The target was an SCP2 domain-containing protein from an unclassified Streptomyces, possibly just one domain of it.

Target sequence: MRLLSEEWLAERLRLGSALPVVPGATAVVQHEVHGDAGPARYFDDIREGRLTDSRLGVHPTPHAVIRYQRSVELAMLCGEIDAVSGVISGRITVEGDLNRLLPLVSVLQTPAAIEVLRQLNAVTSD

Starting nanobody (VHH), numbered sequentially along the chain: QVQLVESGGGLVQAGGSLKVSCAASGRTSDILITAWFRQAPGKEREFVSGIFDGDYTHYADSVKGRFTISRDNTKNTVSLQMDSLKPEDTAVYYCAAIGWFRGSARGSKTYDYWGQGTQVTVSS

In silico complex, binder last:
Amino acid sequence: MRLLSEEWLAERLRLGSALPVVPGATAVVQHEVHGDAGPARYFDDIREGRLTDSRLGVHPTPHAVIRYQRSVELAMLCGEIDAVSGVISGRITVEGDLNRLLPLVSVLQTPAAIEVLRQLNAVTSD
Amino acid sequence: QVQLVESGGGLVQAGGSLKVSCAASGRTSDILITAWFRQAPGKEREFVSGIFDGDYTHYADSVKGRFTISRDNTKNTVSLQMDSLKPEDTAVYYCAAIGWFRGSARGSKTYDYWGQGTQVTVSS
């Protein structure tokens, strides 16, 4: 599957919808991924730690927007960095309500979420 | 508002050690992440190390195993212990912080608060 294609997001959604319930981990996160072909935009609708929707485009009312280079998406898939390390290092910029994002940190650190990235990486082509 | 003040910079010989510290004041409960950046003459500012919530740490590859970031919450201080220093570590070291309240991001800038910097010079 090509990175950031509709097919790729559908597989990412399928995997992320099966994550364990994490109470309070609820947010809409807008992604803006920059590469040679211009920006790719997609959003995540996360409810209680599970990905409930994710599609190409711009969500009308996201709680936060995260921006990063296409190389960062690949680095996260292969486990070279995680989203928290990306923010700390400045490779990911965050705008919006960080109170809504904090519970997601617990989700991202679970073995189940790490396994989603591993499975998605195995089917991803750049 | 949050103010950050760096200290502990100076001149040290290659192979030596130095500790730089970042003292936070003002609304310090608003700080979520603290990090160190550095800028050498003629180079872009680069990430060195950062700490989230006291125990989640991250390091640039160039400093892993030589530098240690730590937090003292009783003094609102984040420190960077720099060991096995090399001439290429010579730079102005900046403390930076991300707070809970974020406006629009501009380009690659993610940090809300910045200190004035402290000079670290490593002689051969």

Every structure and outcome here was computed, not measured, with each effect judged by comparing predicted interfaces.

The first mutant was Y111I, in the binder's CDR3. Y111 rested against target I88, a helix residue, and hydrogen bonded to its backbone. The mutant ranked far lower than the starting design, which stayed on as the working design. The model could not place it on the target with confidence. Isoleucine is hydrophobic but lacks tyrosine's reach and hydroxyl, so that combination probably mattered.

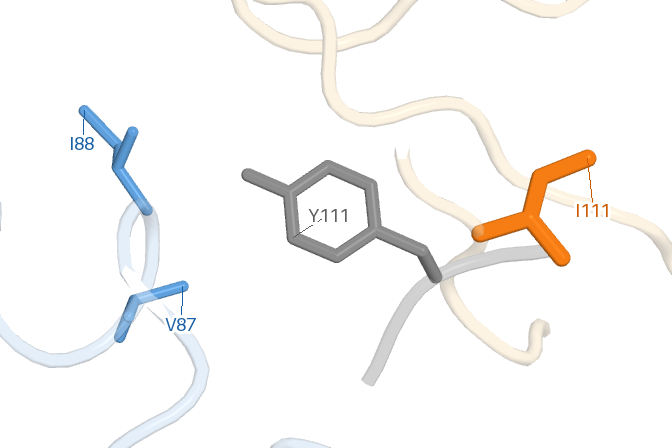
Y111I near target V87 and I88, with the old side chain gray, the new one orange and target residues blue, as in all the close-ups. In every panel, a dashed line is a polar contact in that particular model; the text goes by what most predictions agree on, which may be fewer bonds.

Next came G103D, at a CDR3 glycine that only grazed target E95. It outperformed the start in silico and became the working design. The aspartate also made only marginal contact with E95, and binder T110 lost its packing against target T93. These contacts do not explain the gain, though replacing a glycine may have restrained the loop.

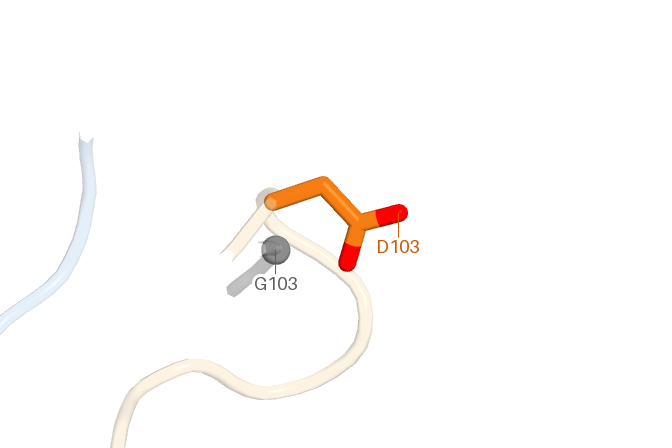
G103D, with no target residue close enough to be drawn.

Y56F removed the hydroxyl from a CDR2 tyrosine that, in the current model, leaned on target V84. The ranking was essentially unchanged, and the edit was not kept. The phenylalanine lay against target Q109 instead. The tyrosine's hydrogen bond to target D82, present at the start, was not seen in this working design, so there may have been little for the hydroxyl to contribute.

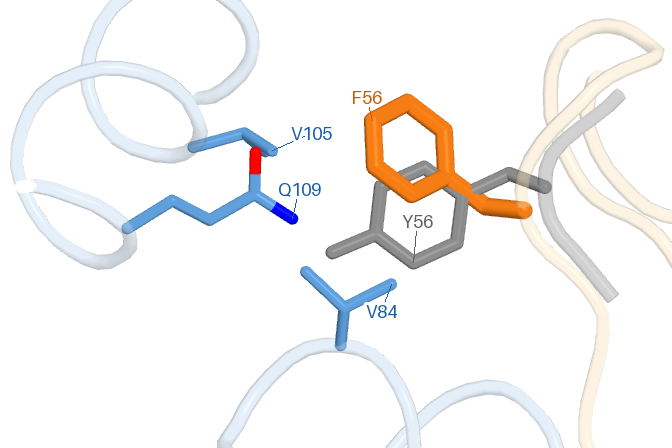
Y56F with target V84, V105 and Q109.

The next mutant combined L32Y in CDR1 with G99L and Y111D in CDR3. Binder L32 sat against target L98, binder G99 brushed the same leucine, and Y111 held target I88. Predicted binding was weaker, and the edits were dropped. The nanobody docked differently, with Y32 touching target L98 and L102 while neither L99 nor D111 kept a consistent contact. Replacing Y111 with a short, charged residue is a plausible cause, given Y111I, but the three effects cannot be separated.

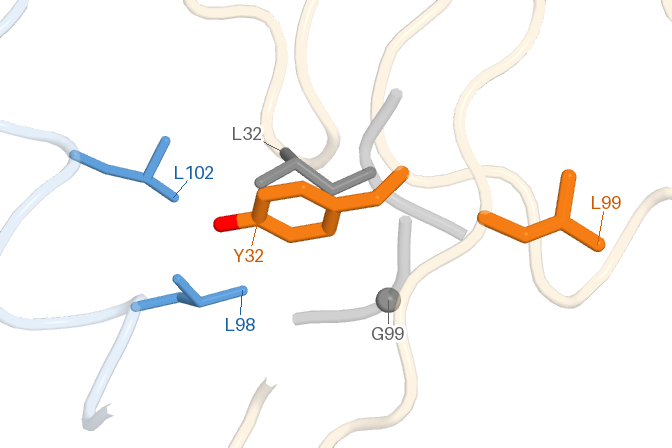
L32Y and G99L with target L98 and L102.

Y56L in CDR2 was then tried with W100P and K109L in CDR3. Y56 touched target V84, and binder K109 lay at the fringe of target T93. W100 covered target N99 and L102 and made a main-chain hydrogen bond with target L98. This mutant underperformed badly in silico and was discarded, with no reliable docking to inspect. Proline has no backbone NH and restricts loop shape, so it may have disturbed the pairing with L98, although the other edits could also be responsible.

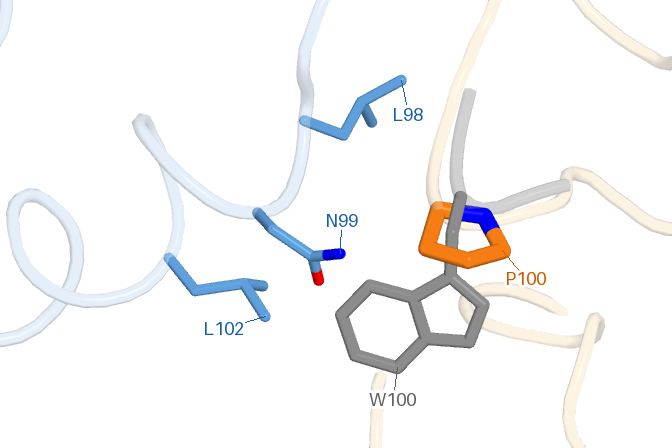
W100P with target L98, N99 and L102.

S108A changed a CDR3 serine that had no lasting contact with the target. It ranked level with the working design and was not adopted. The alanine made no steady contact either, which suggests that the hydroxyl was doing little in this loop arrangement.

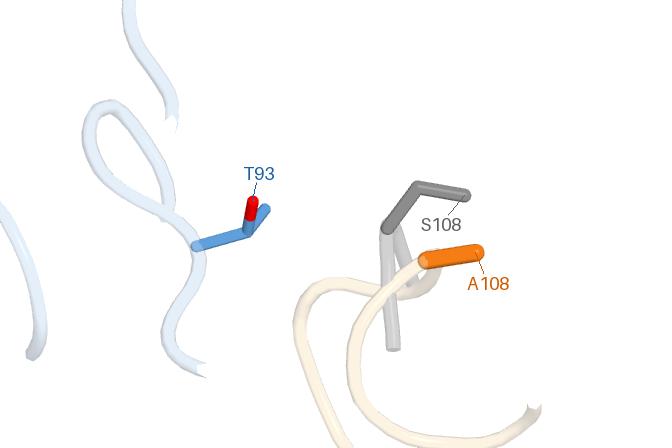
S108A with target T93.

L32I, R102S and A105G came together, the first in CDR1 and the others in CDR3. L32 contacted target L98, while binder A105 had no regular partner. Binder R102 hydrogen bonded to the backbone of target V94, paired main chain to main chain with target G96, and lay against target L98.

The mutant ranked lower and was set aside. I32 still reached target L98, but S102 and G105 made no stable contact. Binder W100 also lost its backbone bond to target L98, and binder F101 came away from target G96 and D97. Losing the arginine may have loosened this whole stretch of CDR3.

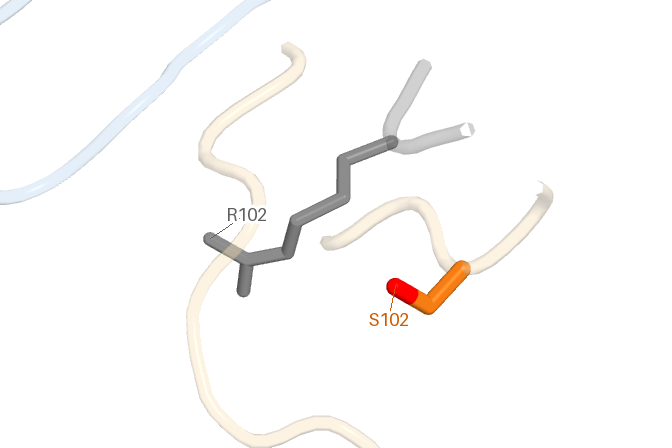
R102S, with the old binder laid onto the new pose and no target residue close enough to be drawn.

R102S was then tested alone, replacing the same arginine that engaged target V94, G96 and L98. Predicted binding was much weaker, so R102 stayed. The serine again held no contact, W100 lost its backbone bond, F101 left target G96, and binder L32 slid from target L98 to L102. Arginine can reach a backbone carbonyl while laying its aliphatic stem on a leucine, and serine is probably too short for either job. Why the single edit fared worse than the triple was not clear from the contacts.

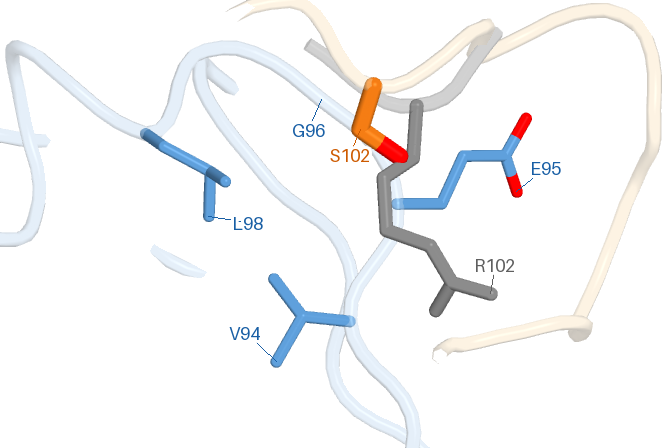
R102S with target V94, E95, G96 and L98.

G50D added a carboxylate in CDR2, where the glycine lightly touched target I88. The mutant fell far below the working design in the ranking and was not kept. No trustworthy complex was predicted. The aspartate probably crowded I88 or buried a charge beside its hydrophobic side chain.

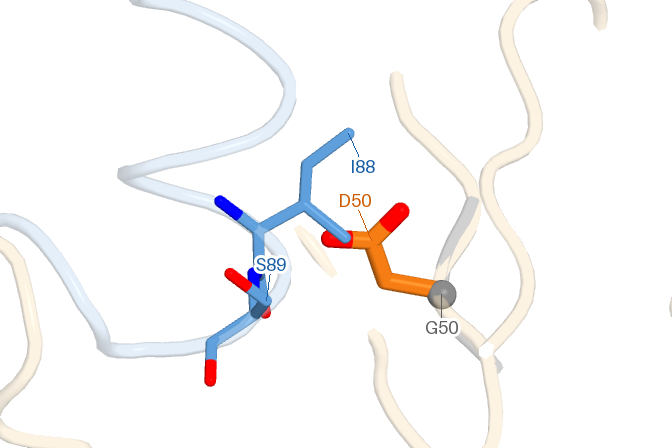
G50D laid onto the earlier design's pose, with target I88 and S89.

The following mutant made three CDR3 edits: W100I, G107P and S108A. W100 contacted target N99 and L102 and the backbone of L98. G107 skimmed target R67, T93, V94 and E95, and S108 had no steady partner. Predicted binding was stronger, and all three edits joined G103D in the working design.

The loop's contacts were redistributed. I100 kept only target N99, while binder L32 picked up target L102. P107 lightly touched target V94 and E95, A108 settled against E95, and binder A105 met target G96. Binder R106 took over from R102 in hydrogen bonding to the backbone of target V94, and F101 left target G96 and D97. Proline may have stiffened the loop in a shape that suits this strand and the loop after it. No single edit can take the credit, however, and S108A alone had been neutral.

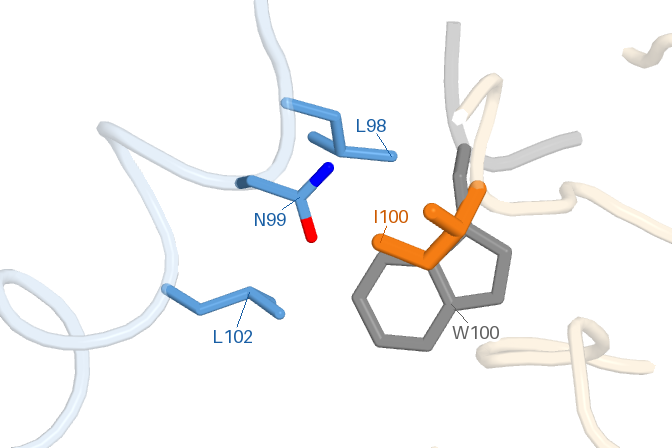
W100I with target L98, N99 and L102.

I98F enlarged a binder CDR3 residue that only just reached target V87 and L98. It underperformed in silico, and the isoleucine was retained. The ring did nestle against target V87, V94 and L98, with P107 and A108 making new contacts around target G96 and L98. However, L32 lost target L98, A105 lost G96, and R106 lost its bond to V94. The extra bulk seems to have displaced contacts worth more than those it added.

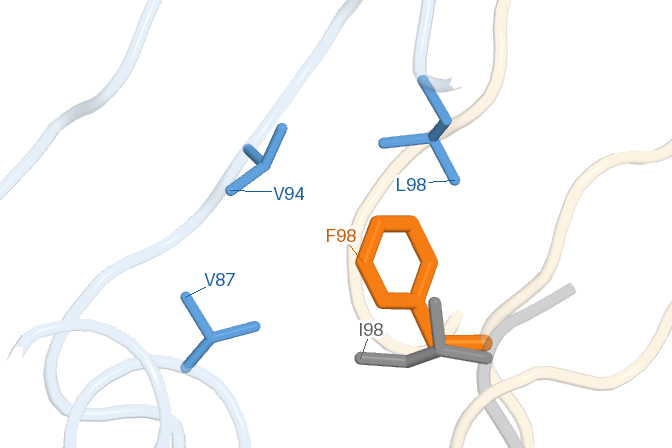
Binder I98F with target V87, V94 and L98.

Next were L32S in CDR1 and R106L and K109R in CDR3. L32 now bridged target L98 and L102, R106 hydrogen bonded to the backbones of target V94 and G96, and K109 grazed target T93 and V94. The mutant ranked much lower and was dropped.

S32 and R109 made only glancing contacts, with target L98 and T93 respectively, and L106 made none consistently. CDR2 shifted too, as F52 and Y56 left target V84 and Y56 lost a hydrogen bond to target D82. New contacts, including binder D53 with target L102 and Y56 with target V105, did not compensate. Removing a hydrophobic contact and a hydrogen-bonding side chain together probably explains the drop, though neither was tested alone.

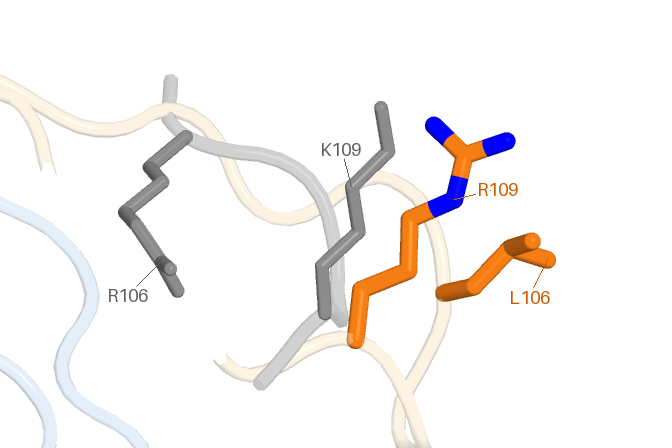
R106L and K109R, with the old binder laid onto the new pose and no target residue close enough to be drawn.

Y56F was tried again in the newer working design, where the tyrosine hydrogen bonded to target D82 and rested on target V84 and I88. Predicted binding was far weaker, and Y56 stayed. The phenylalanine again went to target Q109, while in CDR3, A105 and R106 lost target G96 and A108 lost target E95. Here the hydroxyl had a partner, which likely explains why a previously neutral edit had become costly.

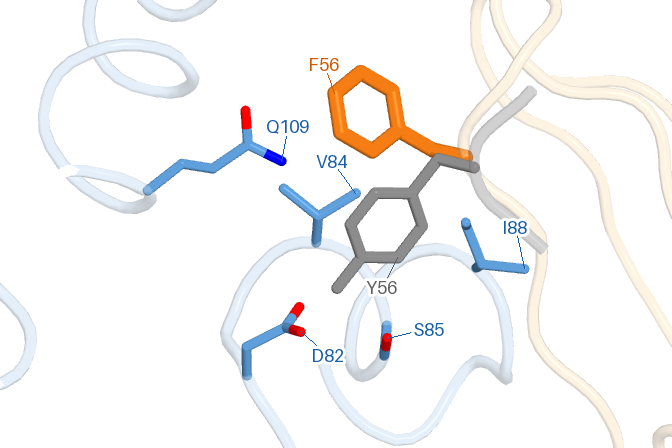
Y56F with target D82, V84, S85, I88 and Q109.

Another mutant joined G50V in CDR2 to F101Y and Y111S in CDR3. G50 sat just beside target I88, F101 no longer had a steady contact, and Y111 gripped I88 through packing and a backbone hydrogen bond. It underperformed by a wide margin in silico and was discarded. The model gave no dependable binding mode. Crowding at position 50 and loss of the tyrosine would both fit the earlier single edits, but either or both could be the cause.

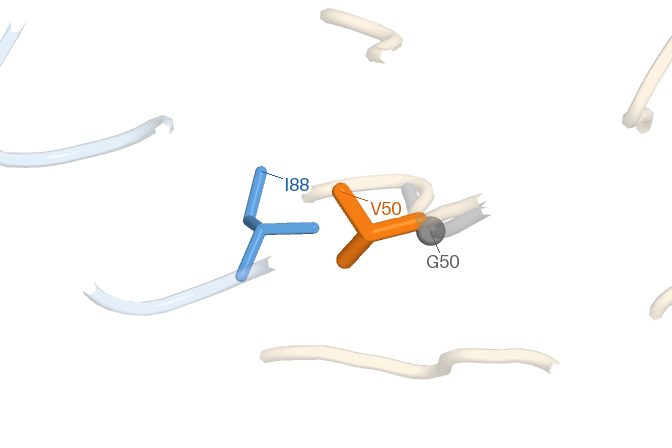
G50V laid onto the earlier design's pose, with target I88.

G99F put a ring on the binder's CDR3 glycine that brushed target L98. This mutant ranked lower and was not carried forward. F99 still hardly reached L98. Binder I100, F101 and A108 gained contacts with target L102, N99 and G96 respectively, but L32 lost target L98, A105 lost G96, and R106 lost its bond to V94. I98F had caused the same losses, suggesting that bulk in this part of CDR3 pushes the loop out of its preferred fit.

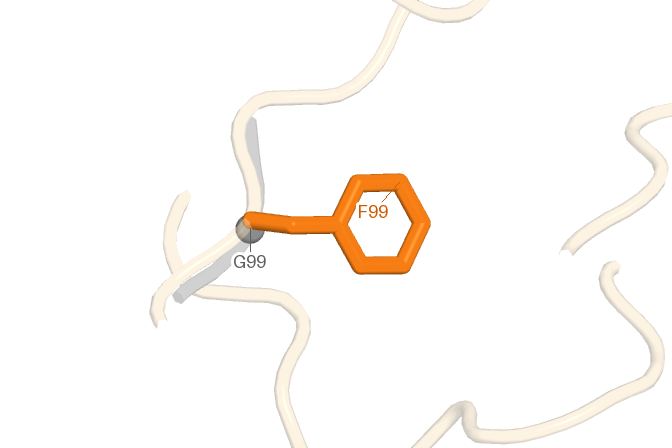
Binder G99F, with no target residue close enough to be drawn.

The best design overall carried G103D, W100I, G107P and S108A. It ranked far higher than the start, and its interface was predicted with confidence.

Final sequence: QVQLVESGGGLVQAGGSLKVSCAASGRTSDILITAWFRQAPGKEREFVSGIFDGDYTHYADSVKGRFTISRDNTKNTVSLQMDSLKPEDTAVYYCAAIGIFRDSARPAKTYDYWGQGTQVTVSS

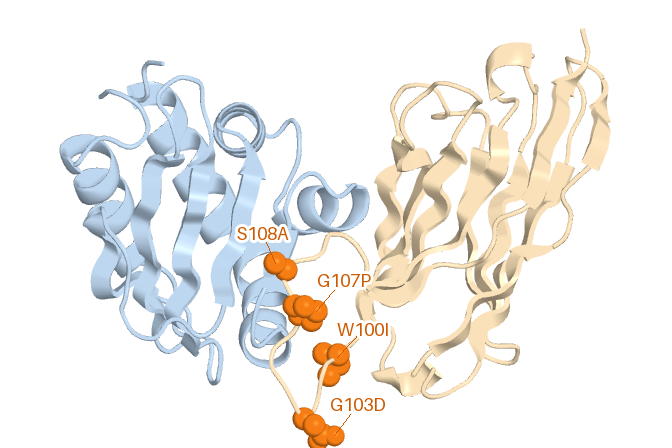
The final complex, with the target pale blue, the binder pale orange and the side chains that differ from the start as orange spheres.

For this target, the predictions favor a binder that surrounds target I88 with hydrophobic and aromatic side chains, here I33, F47, Y56, H58 and Y111. Tyrosine was preferred at binder position 111, where it also bonded to the I88 backbone, and in the final design at 56, where it reached target D82. Binder F52 covered target V84 and V105, while L32 supplied an aliphatic contact to target L98 and L102.

Along target V94 to G96, the predictions favor a CDR3 arginine that can hydrogen bond to the backbone, first R102 and later R106. In the final loop it was flanked by the compact A105, P107 and A108, with I100 against target N99 and T110 against target G90 and T93. The changes to avoid, by these predictions, are replacing that arginine or Y111, removing the Y56 hydroxyl when it engages D82, giving binder G50 a side chain, and adding bulky rings at binder positions 98 and 99.